Scientist: The target is tRNA threonylcarbamoyladenosine biosynthesis protein TsaE: MKLDRLDVVSHRPEETQEIGVRIGELAQAGDVFLLVGELGVGKTCLTQGIAWGLDIKDYALSPSFVIVRELAGRLRLYHMDLFRLERLAEIDDLGLDDYLYGGGVCVVEWAEKGLALLPAERLWIEIKFLDDTRRSLHFKSGGARYRELLAQLGQLFHLPEE

The starting minibinder is: MLVLKNRRHIVFSLRSGDRTLFLTFKLKDEKFVKAILQVGKKEKELKVRDNYLNKLPEEFKGYKELVKKTLREDYGLEAK

Computed backbone of the complex, before any changes:
């Protein structure tokens, strides 16, 4: 039971957060979630949901100057935001392997900026505007773990297998 | 309202208070084959010729036009 792709339409921010909560509940040690989309599209909104799904009760994200944040929940969450980095070498200098290949869960916003340094085994999540309140979320699995995760996510919303 | 889609299905997750209705459309060759209404443990299959959206329970009937609009605008599909 596996899905290579899943498409979701969210009609309001709370629904984007709900999807995040379900992802966080399904997350396992070593999971890597790559989030891409325009400024203000809802990447941090989805990340907030994921944090809640990991039982992280202190979800007030720290000031935007911190590129990597570590939050403790059911699993350790490493929240990375590459927005302010302009060169791949700057991203390489962060030493991300300790987070990406550790025992926690990684959420990388603006992941396309550092794609060459990020693992191919990951969940790719692209968020697009449909209008002022609606978003489309496009999930693409980067391996067997994530095909299973997408199937489990679909099952929570009664999406039949195919 | 959340909408989830794979190759062969579109699911609308509709909420009214604490209740959730799942309206699932099954597709073949980009055409509706059937629909399933599910609330809790109860499930009802609807056939192609039914007015699917007229079969929504009373507390979910307010979603009819939003579901029709979403199918048409986002997926190029028509449902009654």
């Amino acid at each position: 039971m596996k899905l290579d792709r899943l498409d979701v339409v969210s009609h309001r921010p709370e629904e984007t957060q709900e999807i995040g909560v379900r992802i966080g509940e399904l997350a396992q040690a070593g999971d890597v979630f790559l989030l891409v989309g325009e400024l203000g599209v809802g990447k941090t909104c989805l990340t907030q949901g994921i944090a809640w799904g990991l039982d992280i009760k202190d979800y007030a994200l720290s000031p935007s100057f911190v590129i990597v944040r570590e939050l403790a929940g059911r699993l350790r969450l490493y929240h990375m935001d590459l927005f302010r980095l302009e060169r791949l070498a700057e991203i390489d200098d962060l030493g991300l392997d300790d987070y990406l290949y550790g025992g926690g869960v990684c959420v990388v916003e603006w992941a396309e900026k550092g794609l060459a340094l990020l693992p191919a085994e990951r969940l790719w999540i692209e968020i697009k505007f449909l209008d002022d309140t609606r978003r489309s979320l496009h999930f693409k699995s980067g391996g067997a773990r994530y095909r299973e995760l997408l199937a489990q996510l679909g099952q929570l919303f009664h999406l039949p297998e195919e | 309202m959340l909408v989830l889609k794979n190759r062969r299905h579109i699911v609308f997750s509709l909420r009214s208070g604490d209740r959730t209705l799942f309206l699932t459309f099954k597709l073949k060759d980009e055409k509706f084959v059937k629909a399933i209404l599910q609330v809790g443990k109860k499930e009802k299959e609807l056939k192609v010729r039914d007015n699917y959206l007229n079969k929504l329970p009373e507390e979910f009937k307010g979603y009819k036009e939003l579901v029709k609009k979403t199918l048409r605008e986002d997926y190029g599909l028509e449902a009654k």

All structures and binding outcomes here are computed predictions, not measurements.

Does F22Y, where the binder's third strand rests against target F157 and H158, reduce binding?

Colleague: No, it increases predicted binding, and this mutant becomes the parent. Tyrosine keeps the aromatic ring and the same partners, so the contacts don't explain the gain.

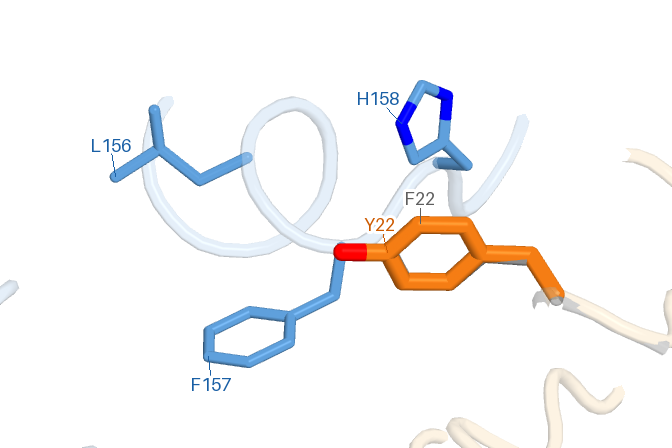
F22Y beside target F157 and H158, with the old side chain gray, the new one orange and target residues blue. Each close-up shows one of several predicted models, with close polar atoms joined by dashes; the text goes by what most predictions agree on, which may be fewer bonds.

Scientist: Binder H9, in the second strand, lies against target P160. What happens with H9V?

Colleague: Predicted binding deteriorates sharply, and no reliable complex emerges. A short, branched valine may be unable to replace a flat ring against proline.

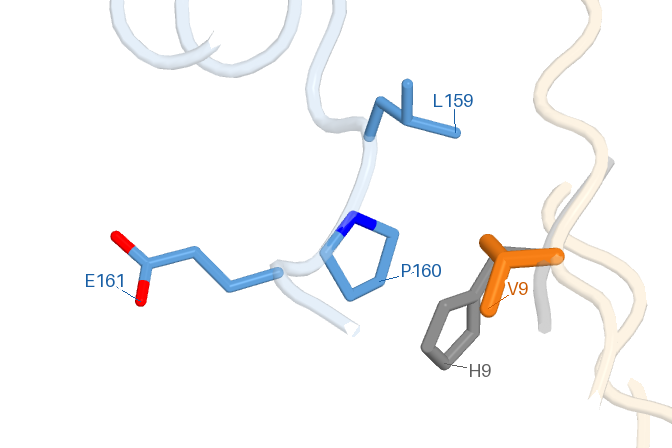
H9V overlaid on the parent's pose, near target L159, P160 and E161.

Scientist: Binder L4, in the first strand, touches target L6, V8 and F157. Does L4N improve complementarity?

Colleague: No, modelled binding worsens greatly, with no dependable placement of the binder. Polar asparagine probably suits this hydrophobic patch poorly.

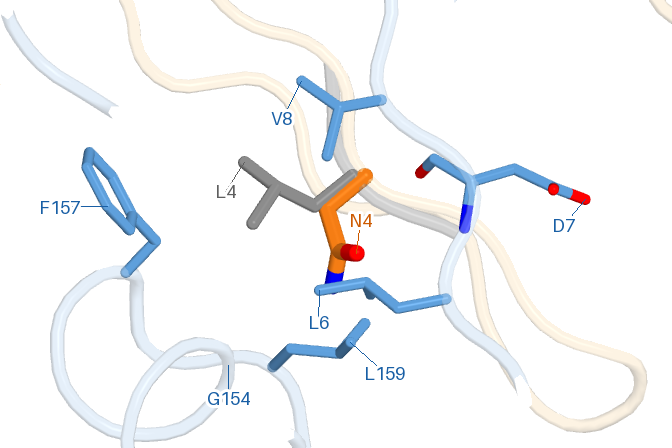
L4N overlaid on the parent's pose, near target L6, V8 and F157.

Scientist: Binder loop residue N6 touches target L159 and E162 and hydrogen-bonds to the P160 backbone, while binder Y22 meets F157 and H158. Does N6L with Y22S reduce binding?

Colleague: Yes, predicted binding falls steeply, and the arrangement becomes uncertain. Leucine's side chain cannot hydrogen-bond and serine lacks the ring, so either could be responsible.

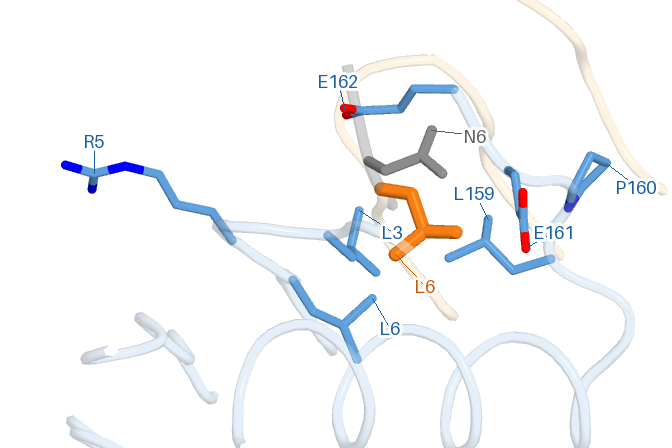
N6L overlaid on the parent's pose, near target L159, P160 and E162.

Scientist: Binder L2, in the first strand, contacts target S10, E15, I19 and F157. What happens with L2K plus N6I in the loop?

Colleague: Binding probably deteriorates greatly, and the prediction settles on no clear complex. Lysine may bring charge against hydrophobic residues, while isoleucine lacks asparagine's amide. Their effects can't be separated.

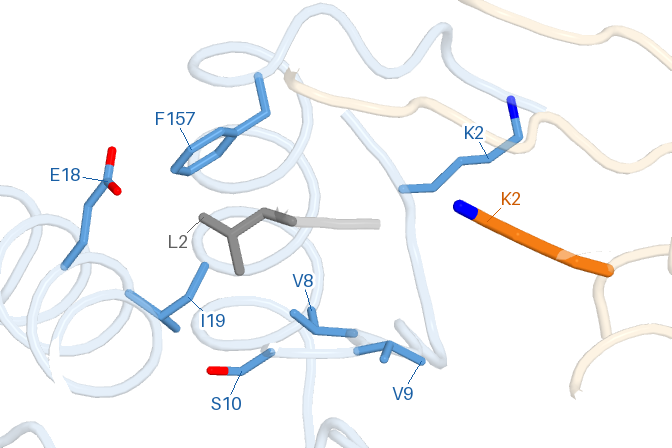
L2K overlaid on the parent's pose, near target S10, I19 and F157.

Scientist: D74, on the binder's helix, forms a salt bridge with target R134. Does combining N6H and D74F improve the fit?

Colleague: No, computed binding is far worse, with no trustworthy geometry. Histidine may not reproduce asparagine's hydrogen bond, and phenylalanine cannot form a salt bridge, but neither mutation is tested alone.

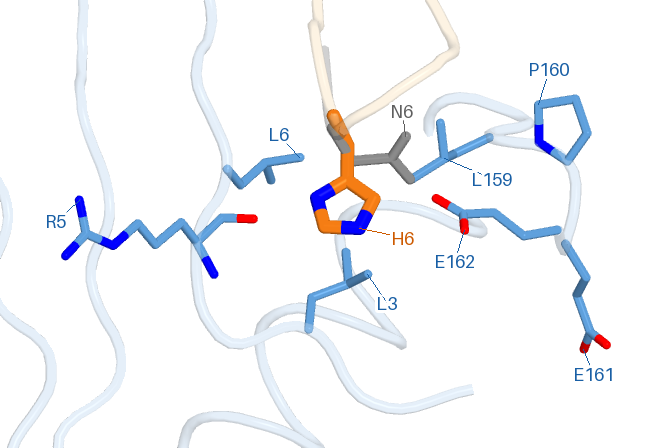
N6H near target L159, P160 and E162.

Scientist: Does H9E, replacing the binder's ring against target P160, reduce binding?

Colleague: Yes, severely in the prediction, which cannot place the binder reliably. Both valine and glutamate fare badly here, suggesting that histidine's shape matters.

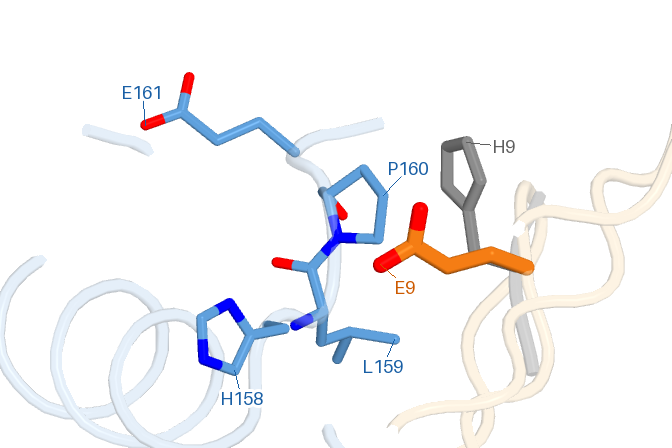
H9E overlaid on the parent's pose, near target P160 and E161.

Scientist: Binder K5, in the first strand, pairs backbone to backbone with target D7. What happens with K5L?

Colleague: Predicted binding deteriorates. Leucine keeps the backbone hydrogen bond and touches D7, but binder N6 loses contact with target L159, and binder R8 with target E162. The neighbouring loop may shift, and lysine's charge may better suit the acidic D7.

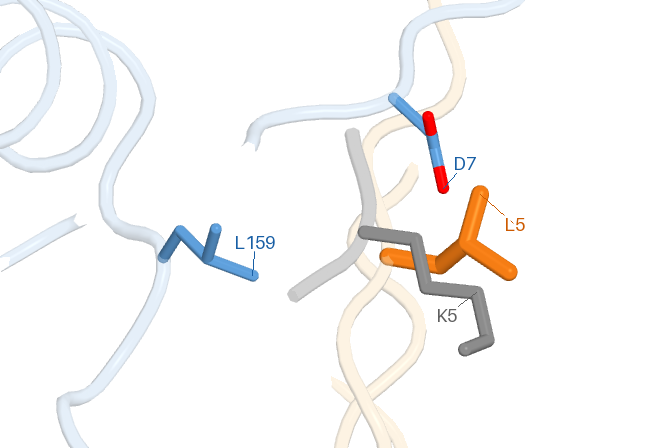
K5L near target D7 and L159.

Scientist: Binder M1 touches target H11, and its backbone hydrogen-bonds to H11 and E15. Binder V11, in the second strand, meets target L159. Does M1R with V11I improve complementarity?

Colleague: No, modelled binding is much worse, and no convincing complex appears. Arginine could disturb the binder's tip, or isoleucine could crowd L159; the cause is unresolved.

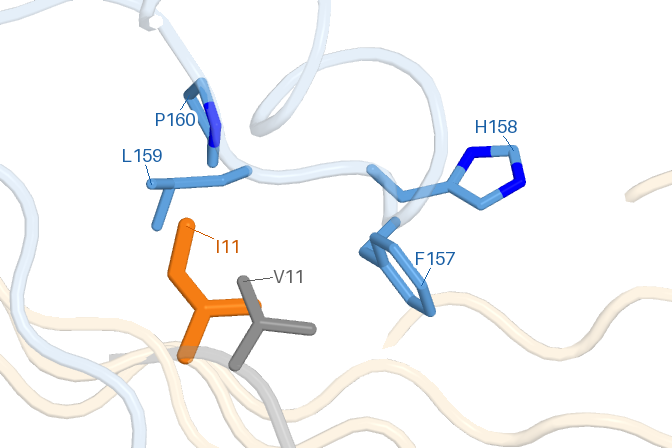
V11I overlaid on the parent's pose, near target H158 and L159.

Scientist: Does Y22L, replacing the binder's ring beside target F157 and H158, reduce binding?

Colleague: Yes, the predicted loss is large. Leucine touches H158 but no longer F157, and binder Q38 loses its packing and hydrogen bond with H158. New contacts from binder L4 to target L159 and binder L66 to target H11 don't compensate. An aromatic ring probably covers this site better.

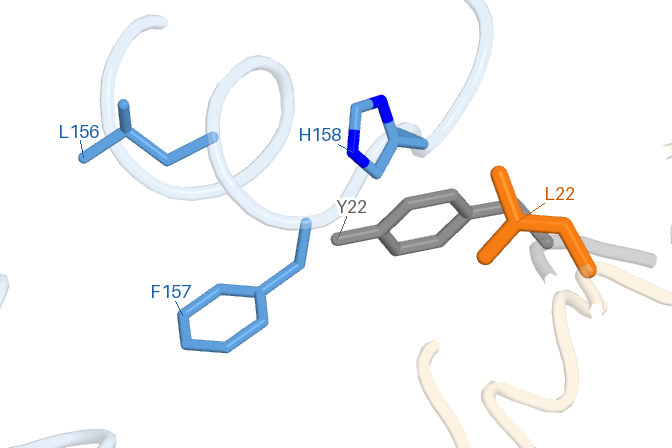
Y22L near target F157 and H158.

Scientist: Binder N6 and V11 both touch target L159, and N6 also bonds to the target backbone. What happens with N6F plus V11L?

Colleague: Expected binding drops sharply, leaving the binder's position uncertain. Larger side chains may crowd the site. Every mutant replacing N6 so far fares badly, but each carries a second mutation.

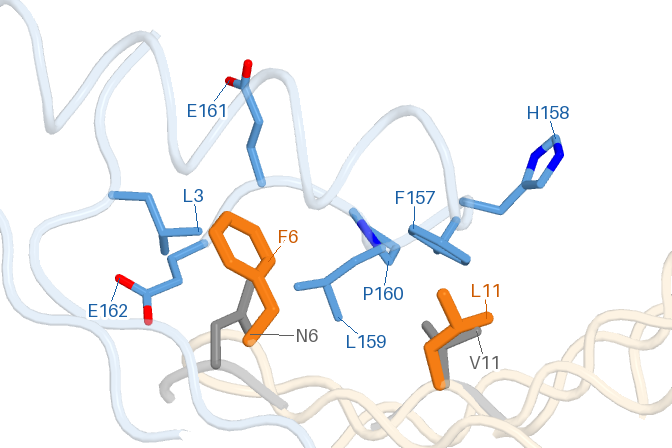
N6F and V11L overlaid on the parent's pose, near target L159, P160 and E162.

Scientist: Does the binder mutation Y22E improve complementarity with target F157 and H158, the tyrosine's partners?

Colleague: No, predicted binding worsens greatly. Glutamate touches both and even hydrogen-bonds to H158, so contacts alone don't explain it. A charged, flexible side chain is presumably a poor substitute for a broad aromatic face.

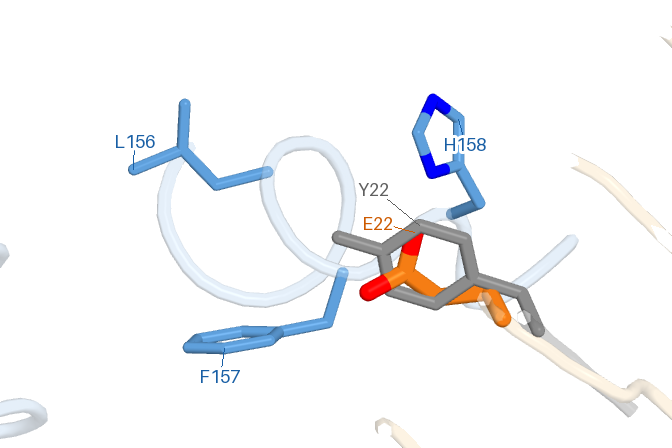
Y22E near target F157 and H158.

Scientist: Binder loop residues R7 and R8 touch target E162, and R7's backbone hydrogen-bonds to it. Does R7K with R8K reduce binding?

Colleague: No, computed binding holds, and the parent stays. The lysines preserve those contacts, suggesting that either long, positive side chain suits this acidic end of the target.

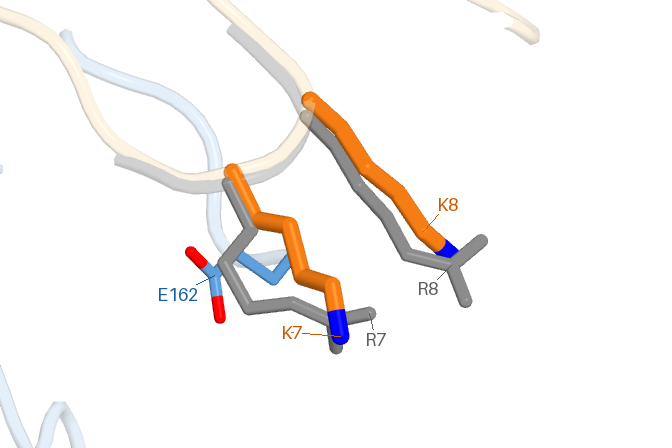
R7K and R8K near target E162.

Scientist: What happens when the binder carries D74Y, giving up its salt bridge to target R134?

Colleague: Binding probably stays level in the model, so the mutation isn't kept. Tyrosine lies against target L130 and R134 and hydrogen-bonds to the latter. Binder E73 now forms a salt bridge with R134, binder K69 brings a like charge near it, and binder L66 touches target H11. Gains and losses may cancel.

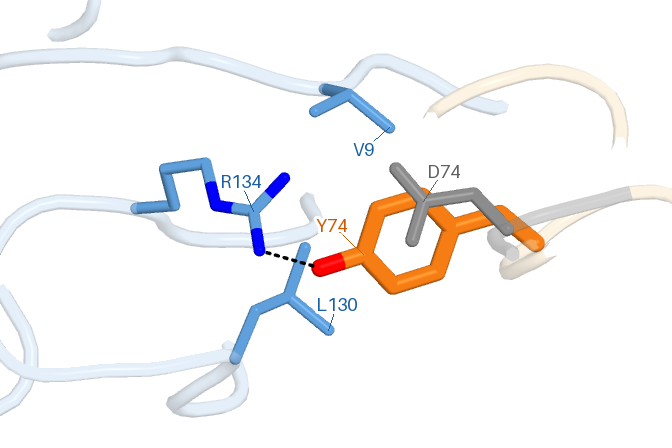
D74Y near target V9, L130 and R134.

Scientist: Does V11T improve the fit where the binder's valine meets target L159?

Colleague: No, predicted binding is essentially unchanged, and the parent keeps valine. Threonine, similar in shape, still touches L159. It and binder T24 gain hydrogen bonds to the target's H158 backbone, binder H9 gains one to the P160 backbone, and binder R7 forms a salt bridge with target E162. The cost of removing water from polar groups may offset these bonds.

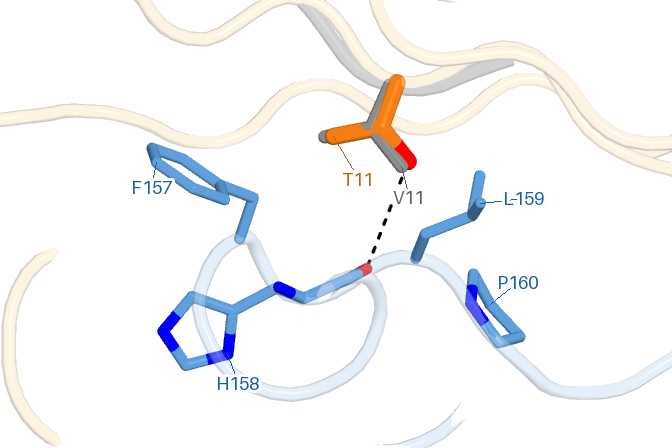
V11T near target H158, L159 and P160.

Scientist: Binder K44, in the fifth strand, and V48, in a loop, make no lasting contact with the target. Does K44E with V48I reduce binding?

Colleague: No, it greatly increases predicted binding, and both mutations are kept. Neither new residue steadily touches the target, but target H158 changes partners: it leaves binder Q38, rests against binder I36 and hydrogen-bonds to binder E43. The binder's sheet may adjust indirectly, though neither mutation can be credited alone.

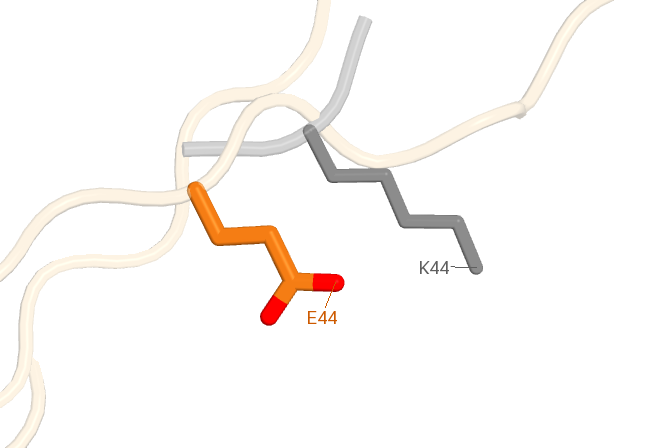
K44E, with the previous binder overlaid on the new pose and no target residue close enough to draw.

Scientist: Which design is best overall?

Colleague: The one carrying F22Y, K44E and V48I, which has a confidently modelled interface and is predicted to bind far better than the start. Its sequence is: MLVLKNRRHIVFSLRSGDRTLYLTFKLKDEKFVKAILQVGKKEEELKIRDNYLNKLPEEFKGYKELVKKTLREDYGLEAK

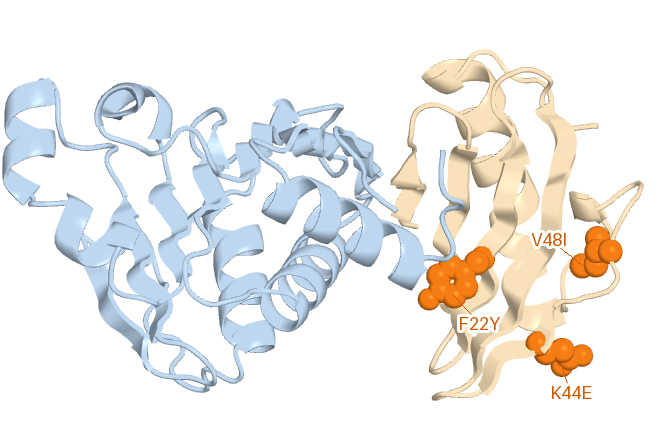
The final complex, with the target pale blue, the binder pale orange and the side chains of F22Y, K44E and V48I as orange spheres.

Scientist: What does this target want from a binder?

Colleague: The predictions favor a first strand that pairs with the target's, joining the backbones of binder V3 and K5 to target V9 and D7. Binder L4 should stay hydrophobic against target L6, V8 and F157, as probably should L2 against target I19 and F157. Lysine does better than leucine at binder position 5.

Along the target's tail, they favor an aromatic residue at binder position 22, preferably tyrosine, against F157 and H158. They also favor histidine at 9 against P160 and a small branched residue, valine or threonine, at 11 against L159. Binder N6 looks worth keeping, although that evidence comes only from paired mutations. Binder E44 and I48 help together from outside the interface, while positions 7 and 8 tolerate lysine and 74 tolerates tyrosine.

They argue against making binder position 4 polar, removing the rings at 9 or 22, or assuming that extra hydrogen bonds will make a better design.